Fitting a nanobody to a DUF35 domain-containing protein

A binder for this site on a DUF35 domain-containing protein from Actinomycetaceae faced a mixed surface: strands rich in valine and threonine, bordered by loops carrying acidic, polar and nonpolar side chains. The problem was to bury nonpolar surface without stranding polar groups that would otherwise bond to water. All structures and outcomes here were computational predictions, untested by experiment.

Target sequence: MAPCAGEVVSVDEVAVFRPHPDKPEPSYVWTGFRIVDGVMTATVVGGYDATEYPDGYVNAVDVTVGETLELPHAGRATLLDVMPASAPGAHGTVTFCWEPSPELLSTPSA

Starting nanobody: EVQLVESGGGVVQPGGSLRLSCVASRITVSRAAMAWYRQTPGNQRDWLATIFPGGFKSYADSVKGRFTVSRDNAKNTVYLQMNSLRPEDTALYYCRDIFRDYWGQGTLVTVSS

Predicted complex (target, then binder):
Amino acid sequence: MAPCAGEVVSVDEVAVFRPHPDKPEPSYVWTGFRIVDGVMTATVVGGYDATEYPDGYVNAVDVTVGETLELPHAGRATLLDVMPASAPGAHGTVTFCWEPSPELLSTPSA
Amino acid sequence: EVQLVESGGGVVQPGGSLRLSCVASRITVSRAAMAWYRQTPGNQRDWLATIFPGGFKSYADSVKGRFTVSRDNAKNTVYLQMNSLRPEDTALYYCRDIFRDYWGQGTLVTVSS
């Protein structure tokens, strides 16, 4: 596994990932967890409201394990693992390397 | 105040179909990530399907091919079309605005012969 330069994060399918602890945005969900012919894929949706950052919303971008997705005004996410749900009533998870941008960290909460 | 009101639940035979509705107020469904969940007694709510801004849809494996999420932006309404219903689909069904964490009060679906 390649070293993560940021924080290793795990989230459940459609659980909201909020990389800034004091703000409601940006907010992301990972969904569409699947493994097809050994290829692990998930879909990222979310970001900022268009009024704050017109280019700050990611509209259903597929990411495979090993790929890095640039999230505008927020940071980079490198997908490390996909574990689809294993049973009824269970939920899948993804694990990614999160590298917040200095822009995200410098924005005040209020 | 944001309100999500589910309707369309009822009693249906196995193999039957049912369409649930979620009417939203004070949010615009076309700009929201709207999801359907269900809950049986003694269990946590299970995610079923989401429709995102821009029309992307995602489904839990347990309902893929049988359930379809959709929306009518003019009516500010999200739908769950449920086909090939089974007794294990009996549950209280909720809609949710995922990002804002608003929930409806639920509509009951009973699948029985």
């Amino acid at each position: 596994m390649a070293p993560c330069a940021g924080e290793v994060v795990s989230v459940d399918e459609v659980a909201v990932f909020r990389p800034h602890p004091d703000k409601p945005e940006p907010s992301y969900v990972w969904t569409g967890f699947r493994i097809v012919d050994g290829v692990m894929t998930a879909t990222v949706v979310g970001g900022y409201d268009a009024t704050e950052y017109p280019d700050g919303y990611v509209n259903a971008v597929d990411v495979t394990v090993g790929e890095t997705l640039e999230l505008p005004h927020a940071g980079r996410a490198t997908l490390l693992d996909v574990m689809p749900a294993s049973a009824p009533g269970a939920h899948g998870t993804v694990t990614f390397c999160w590298e917040p941008s200095p822009e995200l960290l410098s924005t005040p909460s209020a | 105040e944001v309100q999500l009101v589910e309707s369309g639940g009822g009693v249906v035979q196995p193999g039957g179909s049912l369409r649930l509705s979620c009417v939203a107020s004070r949010i615009t469904v076309s700009r929201a990530a709207m999801a359907w969940y269900r809950q049986t007694p003694g269990n946590q709510r299970d995610w079923l399907a989401t429709i995102f801004p821009g029309g992307f849809k995602s489904y839990a494996d347990s309902v893929k091919g049988r359930f379809t999420v959709s929306r009518d932006n003019a009516k500010n309404t999200v739908y769950l079309q449920m086909n090939s219903l089974r007794p294990e689909d009996t549950a209280l069904y909720y809609c949710r605005d995922i990002f804002r964490d608003y929930w409806g009060q639920g509509t009951l679906v009973t699948v029985s012969s």

Numbering ran sequentially along each chain, without an antibody scheme. In the nanobody's CDR2, Phe52 lay against target Val29, Thr31 and Val45, Pro53 against Tyr57, and Phe56 against Thr43 and Ala60, while Ser58 hydrogen-bonded to Thr31. Phe99 in CDR3 met target Val16, Ser27, Tyr28, Val29 and Gly46, and framework Trp47 met Glu13 and Val14. Each mutant was built from and compared with the parent sequence, the best design up to that point.

The binder bearing F56W was predicted to fall far short of the parent sequence. Phenylalanine had rested on target Thr43 and Ala60, but with tryptophan no reliable binding arrangement emerged. The larger indole probably did not fit there.

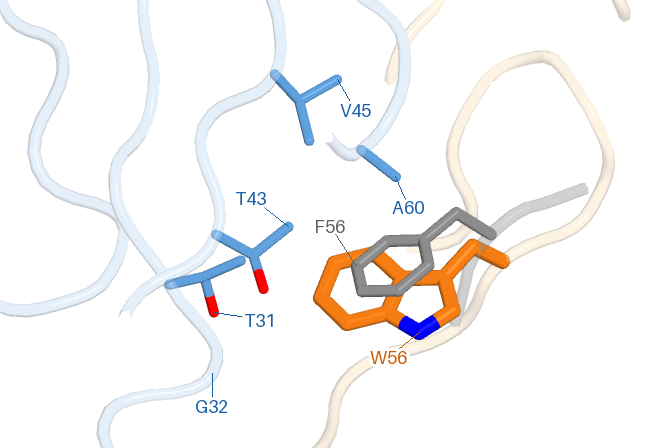
F56W near target Thr31, Thr43, Val45 and Ala60, with the old side chain gray, the new one orange and target residues blue. Here and below, any dashes link polar atoms that lie close in one sampled model; a bond that most other predictions lack is treated as absent in the text.

R31K/F52Y/F99Y, by prediction, rendered the binder far less potent. Arg31 in CDR1 had made no lasting contact, whereas both phenylalanines had lain against target valines. The mutant could not be placed with confidence. Burying new hydroxyls may have been costly, although no edit was isolated.

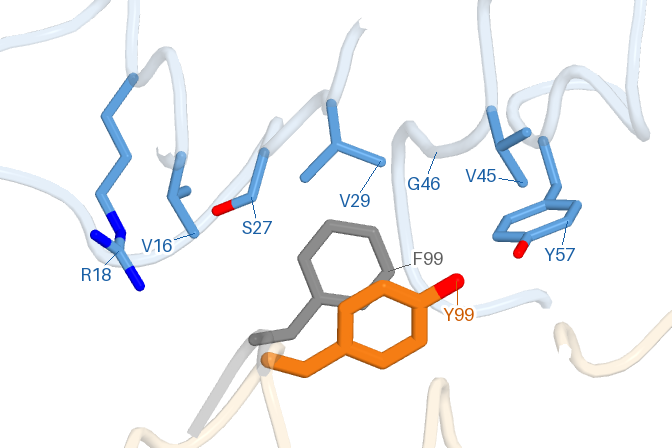
F99Y, overlaid on the parent's pose, near target Val16, Ser27, Val29 and Val45.

The computed binding outcome for R31Y/F56Y/F99Y was a large loss. Again hydroxyls were added to rings that had packed against the target, and the complex became uncertain. F99Y was common to this mutant and the previous one, making it a suspect without proving it responsible.

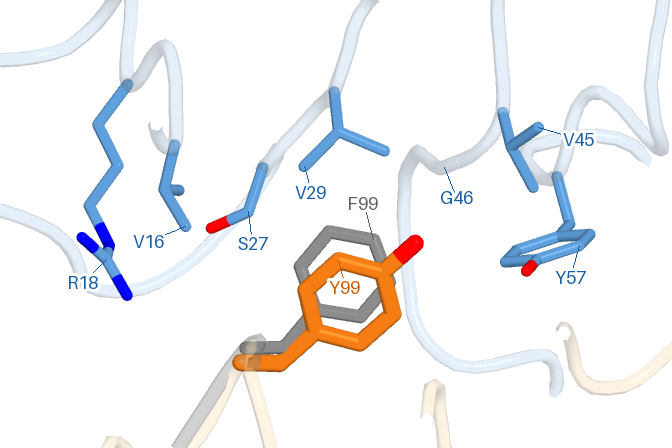
F99Y from R31Y/F56Y/F99Y, superimposed on the parent's pose beside target Val16, Val29 and Gly46.

Modelling placed R31M above the parent sequence, and the edit was carried forward. It removed a positive charge from CDR1, but neither arginine nor methionine held a steady contact with the target, so the contacts did not explain the gain.

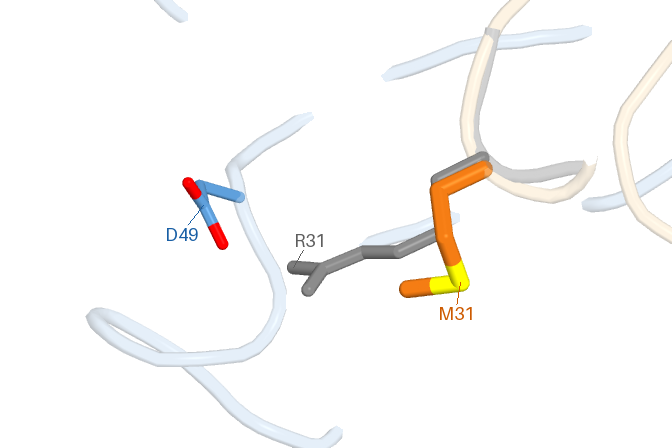
R31M beside target Asp49.

The model suggested that F56G severely hindered recognition of the target. Glycine removed the ring that had covered target Thr43 and Ala60, and no dependable pose remained. Together with the tryptophan result, this implied that the position needed filling, within a size limit.

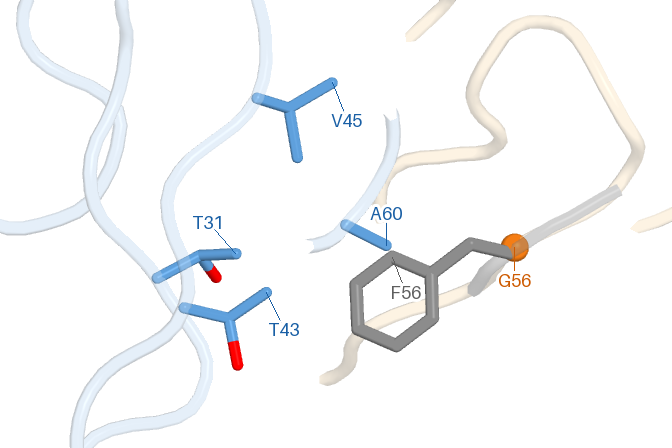
F56G, laid onto the parent's pose, near target Thr31, Thr43 and Ala60.

With S58Y, the predicted hold on the target loosened greatly. Serine had both touched and hydrogen-bonded to target Thr31, whereas the tyrosine mutant found no convincing placement. Tyrosine retained a hydroxyl, but on a long, rigid side chain that probably could not fit this close contact.

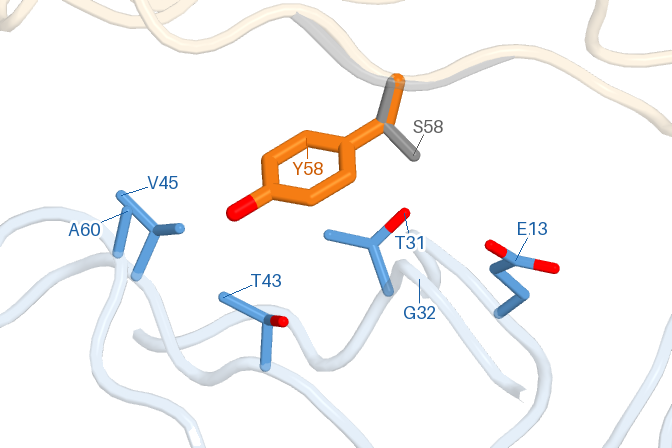
S58Y, overlaid on the parent's pose, near target Thr31, Gly32 and Thr43.

The binder bearing T50S outperformed the parent sequence in the predictions and replaced it. This CDR2 edit removed a methyl group and kept the hydroxyl. Both residues only grazed target Val14, leaving the improvement unexplained.

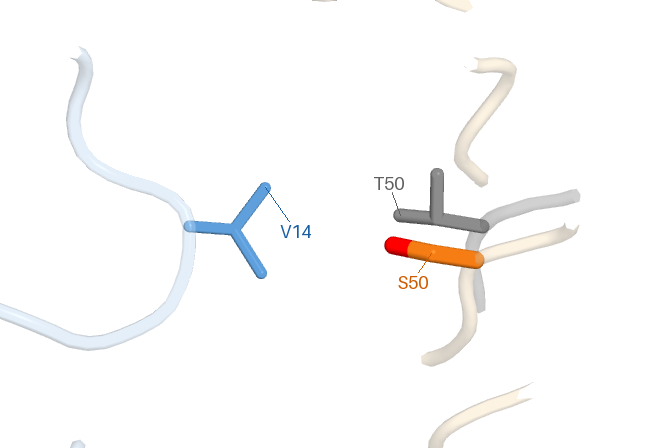
T50S next to target Val14.

F52M/P53T/F99M was expected to make the binder much less potent. Flexible methionines replaced the rings lying on either part of the patch around target Val29, and threonine replaced a proline whose backbone by then hydrogen-bonded to target Asn59. No trustworthy complex emerged. Lost rigidity and ring packing were plausible causes, but the edits could not be separated.

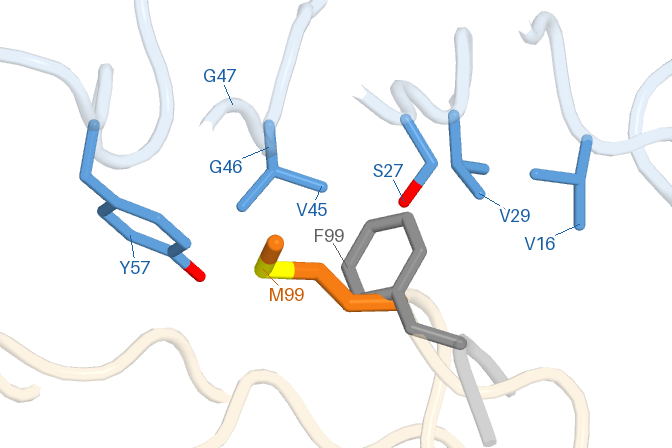
F99M among target Val16, Ser27, Val29 and Val45.

For K57T, the predicted binding outcome was a wash, and the parent sequence was kept. Although it lay in CDR2 between Phe56 and Ser58, this position made no persistent contact as lysine or threonine, which probably explained its tolerance.

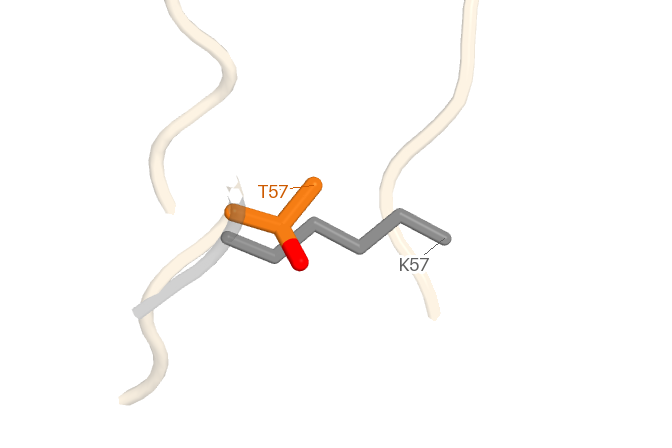
K57T, with no target residue close enough to be drawn.

The calculations put F52R/S58L/R96I far below the parent sequence. Arginine brought a charge where Phe52 had met target Val29, Thr31 and Val45, and leucine could not reproduce the serine's hydrogen bond to Thr31. Arg96 in CDR3 had only brushed target Val14 and Val16. The pose became unreliable, and either CDR2 edit offered a reasonable explanation.

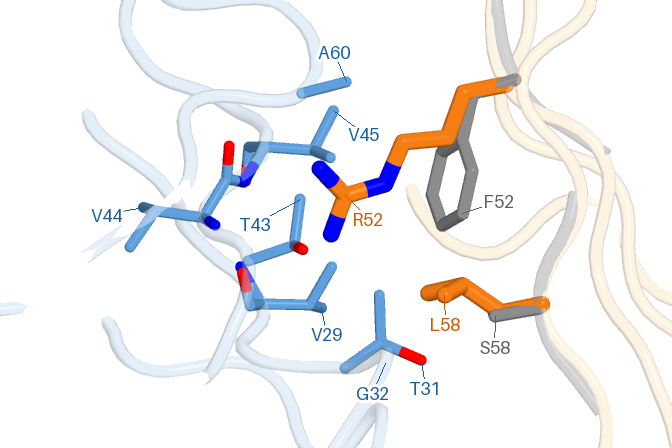
F52R and S58L, superimposed on the parent's pose, near target Val29, Thr31, Thr43 and Val45.

According to the model, G54R/F56E/F99W greatly impaired recognition, leaving no well-defined complex. Gly54 in CDR2 had only skimmed target Asn59, glutamate put a charge where a ring had met target Thr43 and Ala60, and tryptophan enlarged the CDR3 ring. The glutamate seemed ill suited to its surroundings, but its share of the loss was unknown.

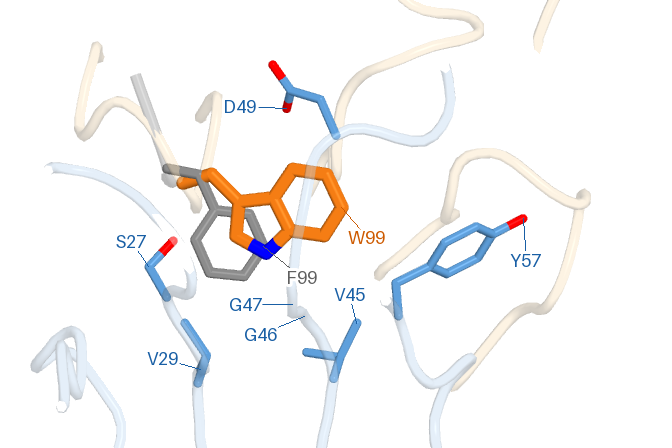
F99W near target Ser27, Val29, Val45 and Tyr57.

With F56M/I98L/F99L, the modelled hold slackened sharply, and the binder shifted. Met56 kept target Ala60 but lost Thr43, residue 98 in CDR3 moved from target Val14 to Val29, and Leu99 exchanged target Val16 and Ser27 for Val45 and Tyr57. New contacts formed elsewhere, but binder Trp47 left Val14, Phe52 left Val29, and Ser58 lost its bond to Thr31. Hydrophobicity alone was evidently not enough to preserve the fit.

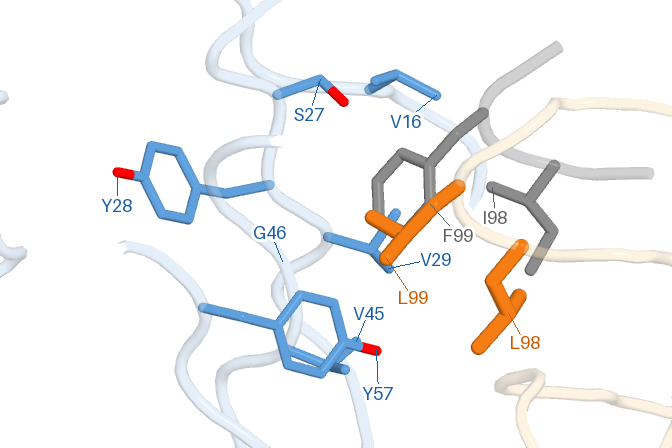
F99L and I98L near target Val16, Tyr28, Val29 and Val45.

The binder bearing F56L was predicted to perform like the parent sequence, and the edit was not adopted. Leucine kept target Ala60 but lost Thr43. Meanwhile, binder Phe99 traded target Val16 for Val45 and Tyr57, and binder Asp46 gained a hydrogen bond to target His91, perhaps compensating. Position 56 thus did not strictly require an aromatic ring.

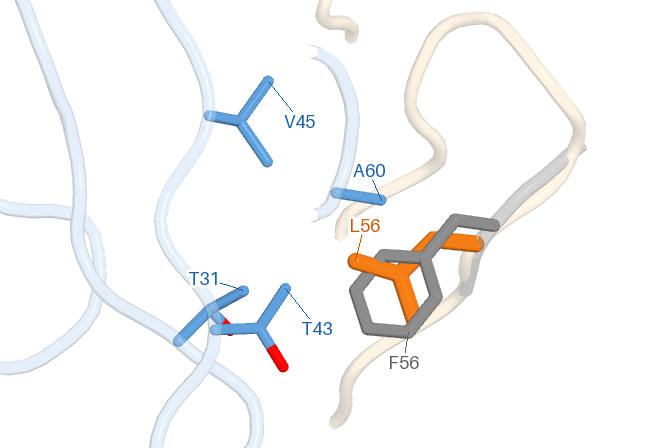
F56L beside target Thr31, Thr43, Val45 and Ala60.

F99W alone left the binder less potent in the model. Tryptophan touched the same target residues as phenylalanine and made a backbone hydrogen bond to target Arg18. Binder Phe56 reached target Val45, but Pro53 lost its bond to target Asn59. The larger ring may have nudged CDR2 out of its preferred position.

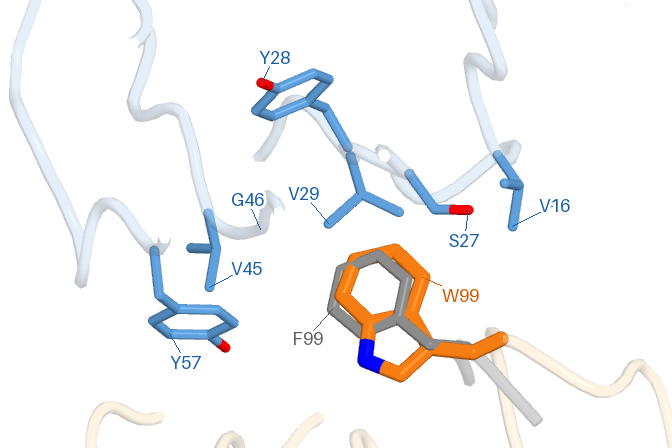
F99W among target Val16, Ser27, Tyr28 and Val29.

The computed outcome for M31N/G54F/I98V was a gain, and this mutant became the parent sequence. Where methionine had found no steady partner, Asn31 hydrogen-bonded to target Asp49 and Thr51, including the latter's backbone, as suited an amide able to donate and accept bonds. Phe54 covered target Ala50, Tyr57 and Asn59, far more surface than glycine had reached, and Val98 kept the contact with target Val14. Binder Pro53 gained target Ala50 while losing its bond to Asn59, and Phe56 took over target Thr31 from Phe52. The new loop contacts offered a likely explanation, though no single edit could be credited.

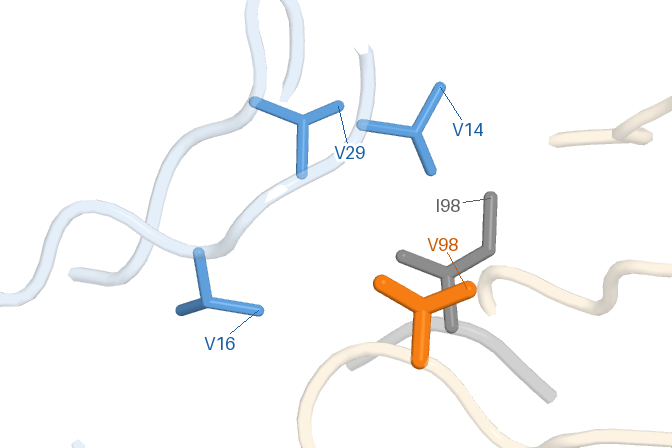
I98V near target Val14, Val16 and Val29.

Prediction ranked F52M/P53V/F56L far beneath the parent sequence, with no credible pose. The edits replaced the rings that met target Val29 and Val45, Ala50 and Tyr57, and Thr31, Thr43 and Ala60, respectively. Leucine had been tolerated at position 56 in an earlier parent, so suspicion fell on the other edits or on the combination.

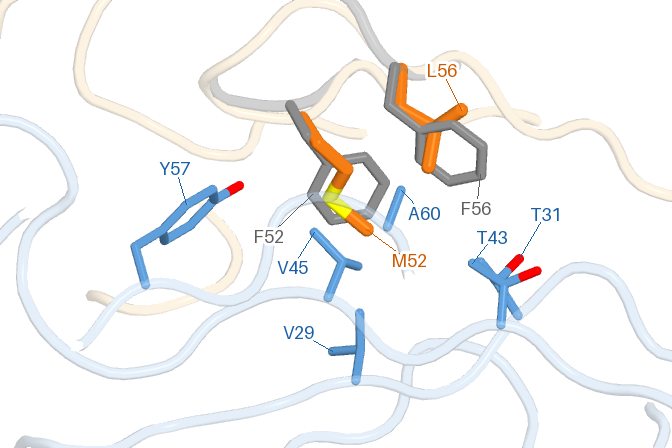
F52M and F56L, overlaid on the parent's pose, near target Val29, Thr31, Val45 and Ala60.

The best design overall carried R31N/T50S/G54F/I98V. It was predicted to bind far better than the starting nanobody, with a confidently modelled interface.

Final sequence: EVQLVESGGGVVQPGGSLRLSCVASRITVSNAAMAWYRQTPGNQRDWLASIFPFGFKSYADSVKGRFTVSRDNAKNTVYLQMNSLRPEDTALYYCRDVFRDYWGQGTLVTVSS

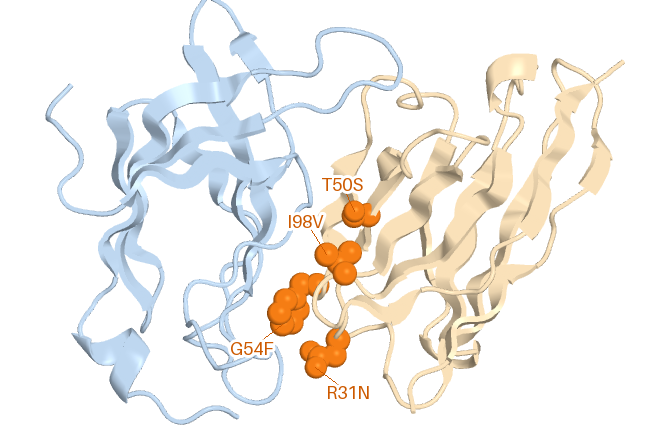
The whole final complex, with the target pale blue, the binder pale orange and side chains that differ from the start shown as orange spheres.

For this target, the predictions favored nonpolar side chains of closely matched size over the strands. Binder Phe52 and Phe99 covered the patch around target Val29, Phe56 covered Thr31, Thr43 and Ala60, and Trp47 and Val98 met Val14. Leucine was an acceptable substitute at position 56 when introduced alone. Small hydroxyl-bearing side chains were preferred at positions 50 and 58, with Ser58 bonding to target Thr31. At the loops, the favored combination set an amide at position 31 against target Asp49 and Thr51, and Pro53 and Phe54 against Ala50 and Tyr57.

The predictions argued against tryptophan at binder position 56 or 99, glycine at 56 and tyrosine at 58. Charges or hydroxyls in place of the original phenylalanines, and any replacement of Phe52 or Pro53, also accompanied large losses, although these were only examined alongside other edits.